Target, a ribonuclease P protein component from Actinomycetes: MLDADHRLRDPDSFRAASRRGQRAGSRMIVTHLLLPDEQQVLGVSGNPAQVGFVVSKAVGVAVVRNRVKRRLRHALRERITLLPSGAVLVVRAQPGAATASYPELVAELDRCLQRVGVASERRLEAR

Starting antibody Fv: VH: QVQLVQSGAEVKKPGSSVKVSCKASGYTFIRYGISWVRQAPGQGLEYLGIIFTLLGHTNYNEKFKGRVTITADKSTSTAYMELSSLRSEDTAVYYCAREDLVFRGGSGGLYVWGQGTMVTVSS VL: DVVMTQSPLSLPVTLGQPASISCRSSQSVQDSYGDNRLYWFQQRPGQSPRRLIYKASNRDSGVPDRFSGSGSGTDFTLKISRVEAEDVGVYYCMQDLSLPYTFGQGTKLEIK

The site centred on a target helix carrying D110, R111, Q114 and R115, flanked by a patch around L82 and by the strand and loop from Q22 to R27. Binder residues are marked HC (heavy chain) or LC (light chain), unmarked residues are the target's, and numbering is sequential along each chain. All structures and effects on binding were computed rather than measured.

## HC F103→R

HC F103, in CDR-H3, lay against Q22 and V116. In the model, arginine appeared to improve binding, and this mutant became the running best. It kept the Q22 contact, while neighbouring HC R104 gained hydrogen bonds to G21 and Q22. A long polar side chain may have helped the loop settle against this strand.

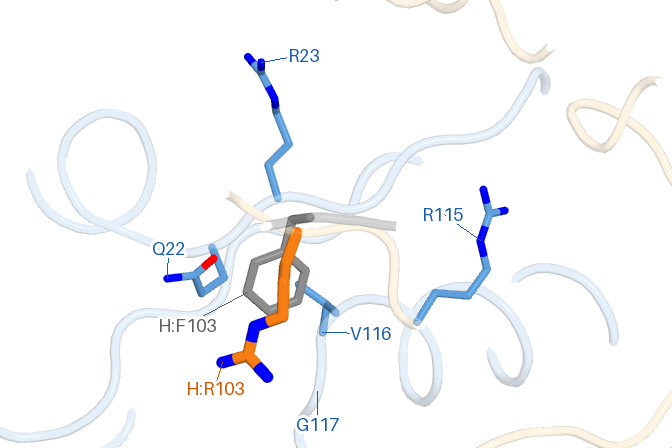
HC F103→R near Q22 and V116, with the old side chain gray, the new one orange and target residues blue. Only one of the repeated predictions is pictured each time, with dashes for its possible hydrogen bonds; some don't hold up in repeat predictions, and the text doesn't count them.

## HC L55→F

HC L55, in CDR-H2, touched R79, L82 and D110. Against the running best, phenylalanine was predicted to bind better and was carried forward. The ring kept those contacts and also reached L113, so it probably filled this partly hydrophobic patch more completely.

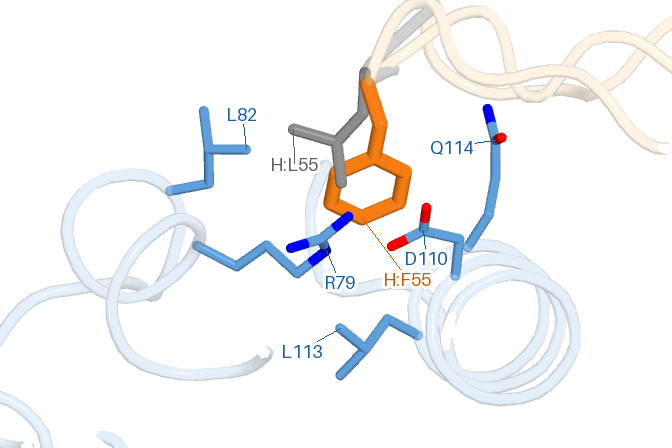
HC L55→F among R79, L82, D110 and L113.

## HC R31→Y

HC R31, in CDR-H1, hydrogen-bonded to Q114 and A119 and formed a salt bridge with E121. Tyrosine was evaluated, and the prediction was unfavorable. The ring rested on A119 and S120, but the salt bridge and the backbone bond to Q114 were gone. Lost charge pairing or an awkwardly placed ring could have been responsible.

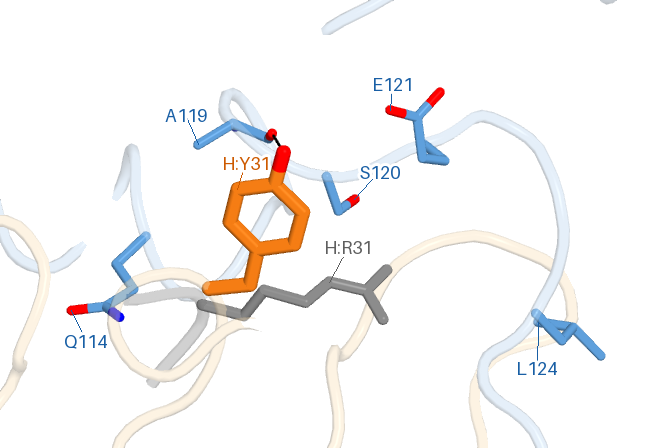
HC R31→Y beside Q114, A119, S120 and E121.

## HC R103→L

In the running best, HC R103 touched Q22, L35 and V116, paired with E38 and hydrogen-bonded to the V116 backbone. The computed outcome for leucine was strongly negative. It still reached Q22 and V116 but could make neither polar interaction. With phenylalanine also inferior, hydrophobic contact alone seemed insufficient here.

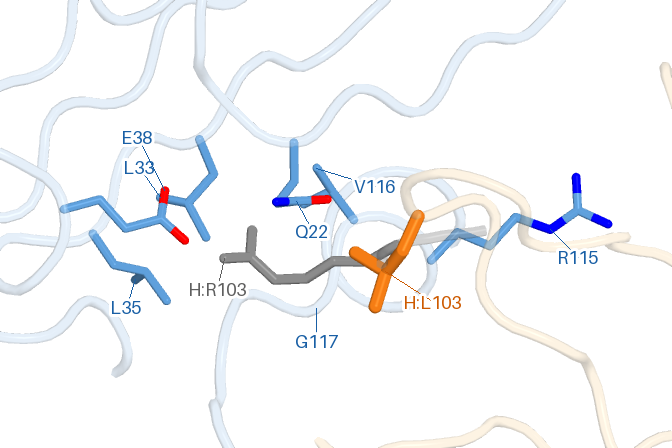
HC R103→L with Q22, L35, E38 and V116.

## HC F52→Y

HC F52, in CDR-H2, lay across A107, D110 and R111. Bearing tyrosine, the binder was predicted to bind far less strongly. The new residue hydrogen-bonded to R111 but no longer touched A107 or D110. Accommodating the hydroxyl probably pulled the ring from its seat on the helix.

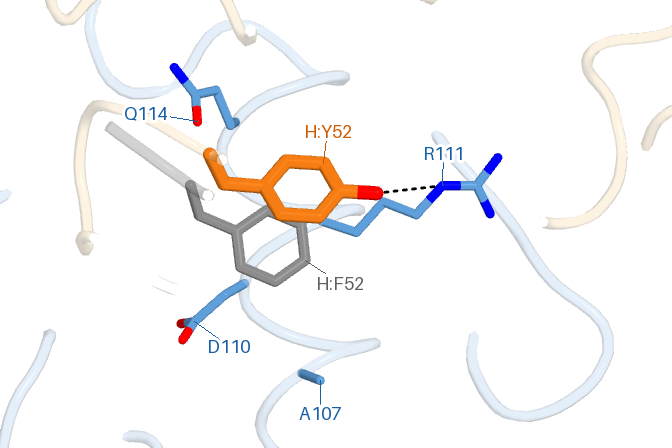
HC F52→Y against A107, D110 and R111.

## HC L101→I

HC L101, in CDR-H3, rested against R115. Taken alone, isoleucine was expected to bind much less tightly than the running best. The R115 contact survived, and only a hydrogen bond from LC S28 to R27 disappeared, so the contacts hardly explained the drop. Branching next to the backbone may have disturbed the loop.

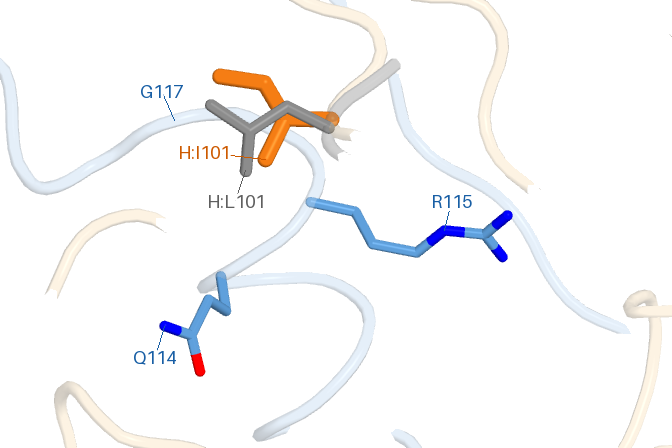
HC L101→I beside Q114, R115 and G117.

## HC T53→L

HC T53, in CDR-H2, hydrogen-bonded to Q114 through both backbone and side chain. In the model, leucine appeared to weaken binding. Only the backbone bond remained, and adjacent HC F52 lost contact with A107 and D110. The small hydroxyl side chain probably both held Q114 and helped position the loop.

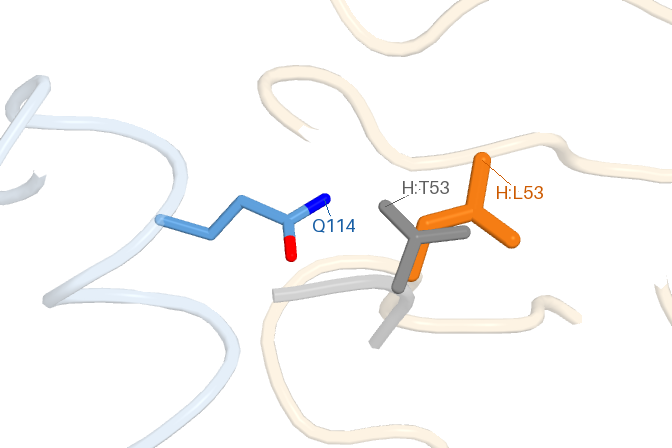
HC T53→L next to Q114.

## LC Y33→F

LC Y33, in CDR-L1, sat against R23, V30 and H32, hydrogen-bonding to the histidine. Phenylalanine was computed to be about equivalent to the running best and was not kept. The ring retained its packing and added A24, suggesting that it mattered more than the hydroxyl.

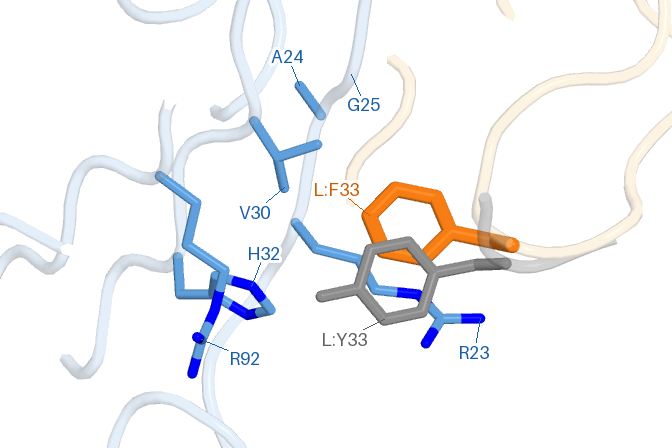
LC Y33→F among R23, A24, V30 and H32.

## HC L101→V

This substitution shortened HC L101, the leucine lying against R115. The predicted effect was strongly unfavorable. Valine still touched R115, but HC F52 lost some of its helix contacts and HC R31 its salt bridge. Valine and isoleucine both branch at the beta carbon, which pointed to shape as their shared problem.

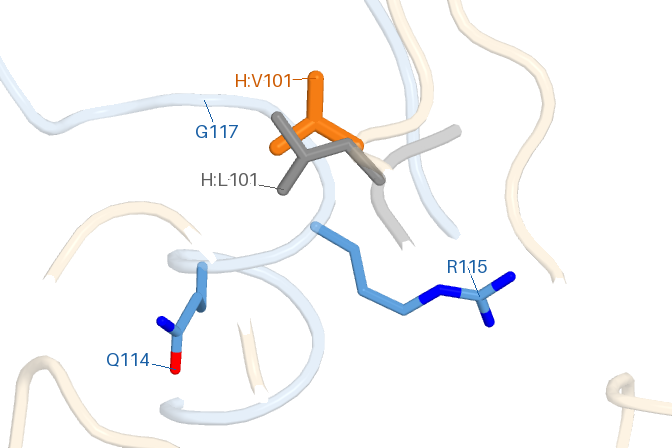
HC L101→V beside Q114, R115 and G117.

## LC Q27→S

LC Q27, in CDR-L1, lay along the target's R27 and hydrogen-bonded to it. Computed against the running best, serine was negative for binding. It made no consistent target contact, and the LC S28 backbone also let go of R27. Serine was presumably too short to hold the arginine in place.

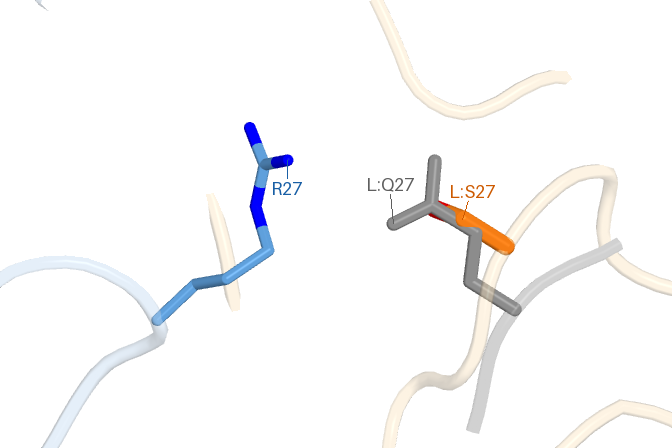
LC Q27→S near the target's R27.

## LC R37→Y

LC R37, in CDR-L1, sat close to another positive charge, R115. With tyrosine there, the binder was predicted to bind more strongly, and the mutant became the running best. The ring lay on G25 and the residue hydrogen-bonded to its backbone, which glycine leaves accessible. Both the new contact and relief of repulsion probably contributed.

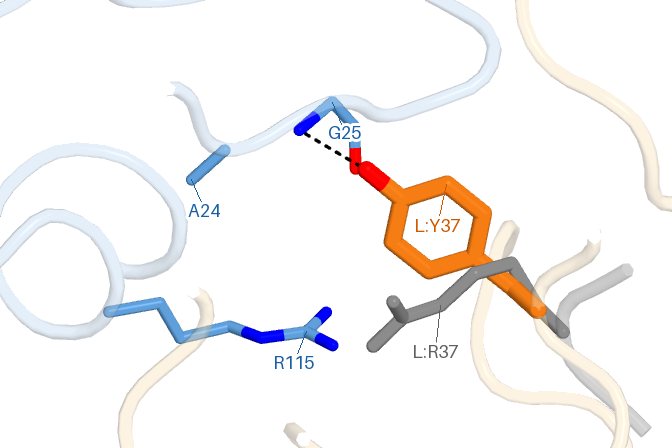
LC R37→Y with A24, G25 and R115.

## HC F52→D

Aspartate replaced the HC F52 ring that covered A107, D110 and R111. This mutant was expected to bind far less tightly than the running best. The new side chain only grazed the helix, and HC T53 lost its backbone bond to Q114. A carboxylate near D110 may have been repelled, but as with tyrosine, lost packing was a likely cause.

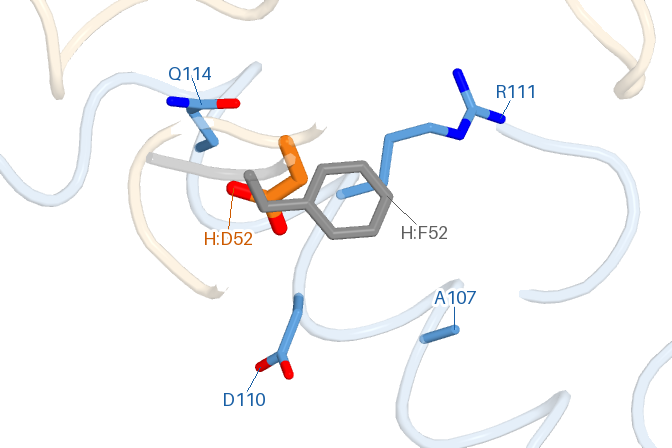
HC F52→D near A107, D110, R111 and Q114.

## LC L97→F

LC L97, in CDR-L3, touched S26 and used its backbone to bond with R27 and R111. In the model, phenylalanine left binding about the same, so leucine stayed. Both backbone bonds persisted and the ring spread over G25 to R27, while other light-chain contacts with R27 fell away. The gains and losses may have cancelled.

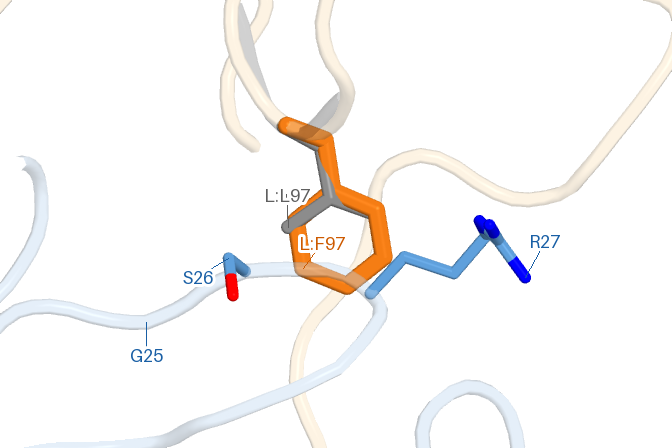
LC L97→F alongside G25, S26 and R27.

## HC H57→T

HC H57, in CDR-H2, hydrogen-bonded to D110. Compared with the running best, threonine was predicted to be better and was carried forward. It preserved the hydrogen bond and also packed against D110, perhaps because a shorter donor allowed a snugger fit.

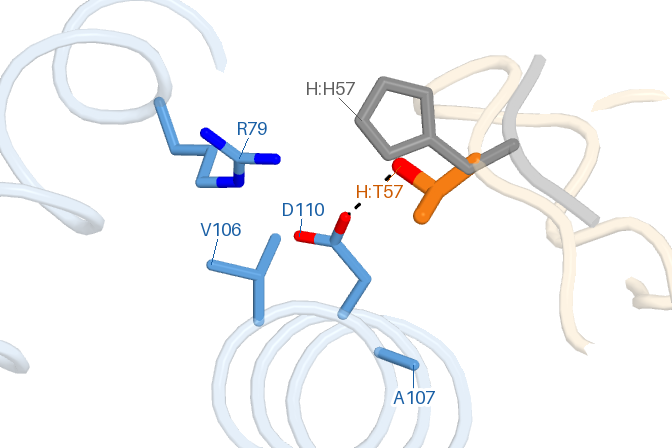
HC H57→T with R79, A107 and D110.

## LC L99→S

LC L99, in CDR-L3, leaned on E108 and R111. Serine was evaluated, the computed call was neutral, and leucine was retained. Serine scarcely reached either residue, while HC L101 picked up G117. The leucine's packing against these charged side chains apparently contributed little.

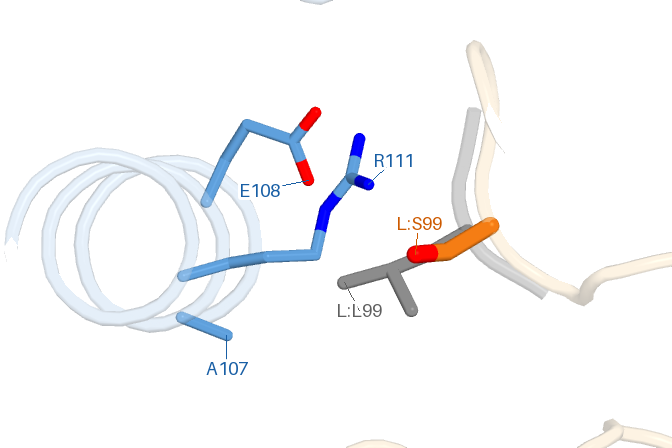
LC L99→S near A107, E108 and R111.

## HC R31→A

HC R31 now touched A119 and bonded to Q114 through its backbone, without the earlier E121 salt bridge. The computed outcome for alanine was essentially flat, and arginine stayed. Alanine kept only the A119 contact. The charge therefore seemed dispensable, making ring bulk the likelier explanation for the tyrosine result.

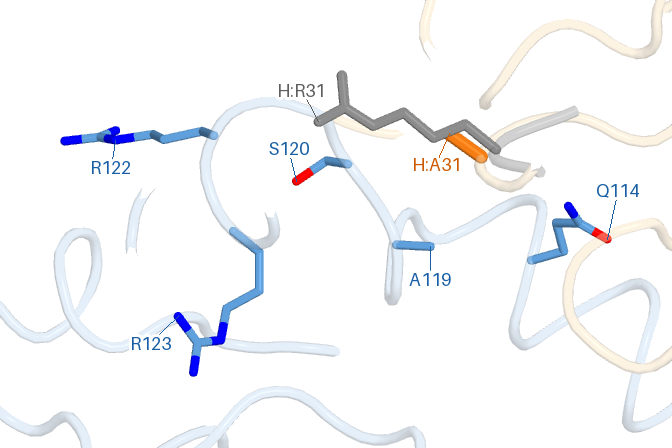
HC R31→A beside Q114, A119 and S120.

## The best design and what the predictions favored

The best design combined HC L55→F/H57→T/F103→R with LC R37→Y. It was predicted to bind far better than the start, with a confidently modelled interface.

Its sequence: VH: QVQLVQSGAEVKKPGSSVKVSCKASGYTFIRYGISWVRQAPGQGLEYLGIIFTLFGTTNYNEKFKGRVTITADKSTSTAYMELSSLRSEDTAVYYCAREDLVRRGGSGGLYVWGQGTMVTVSS VL: DVVMTQSPLSLPVTLGQPASISCRSSQSVQDSYGDNYLYWFQQRPGQSPRRLIYKASNRDSGVPDRFSGSGSGTDFTLKISRVEAEDVGVYYCMQDLSLPYTFGQGTKLEIK

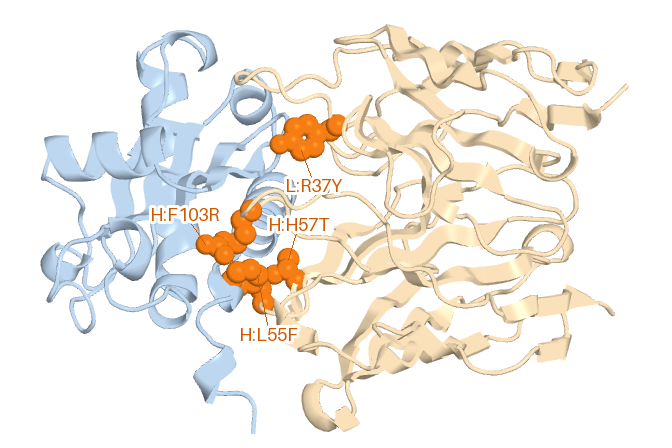
The final complex, with the target pale blue, the binder pale orange and the side chains that differ from the start as orange spheres.

Along the central helix, the predictions favored closely matched shapes: phenylalanine at HC 52 over A107, D110 and R111, leucine at HC 101 against R115, and threonines at HC 53 and HC 57 bonding to Q114 and D110. HC E99 and LC D96 formed salt bridges with R115, though neither was varied. Around that core, they favored phenylalanine at HC 55 reaching L82 and L113, arginine at HC 103 near Q22 and V116, tyrosine at LC 37 over G25, and glutamine at LC 27 reaching the target's R27.

Modelled binding changed little with phenylalanine at LC 33 or LC 97, serine at LC 99 or alanine at HC 31. The predictions argued against polar groups at HC 52, beta branching at HC 101, hydrophobic replacements at HC 53 or HC 103, tyrosine at HC 31, a short side chain at LC 27 and a positive charge beside R115.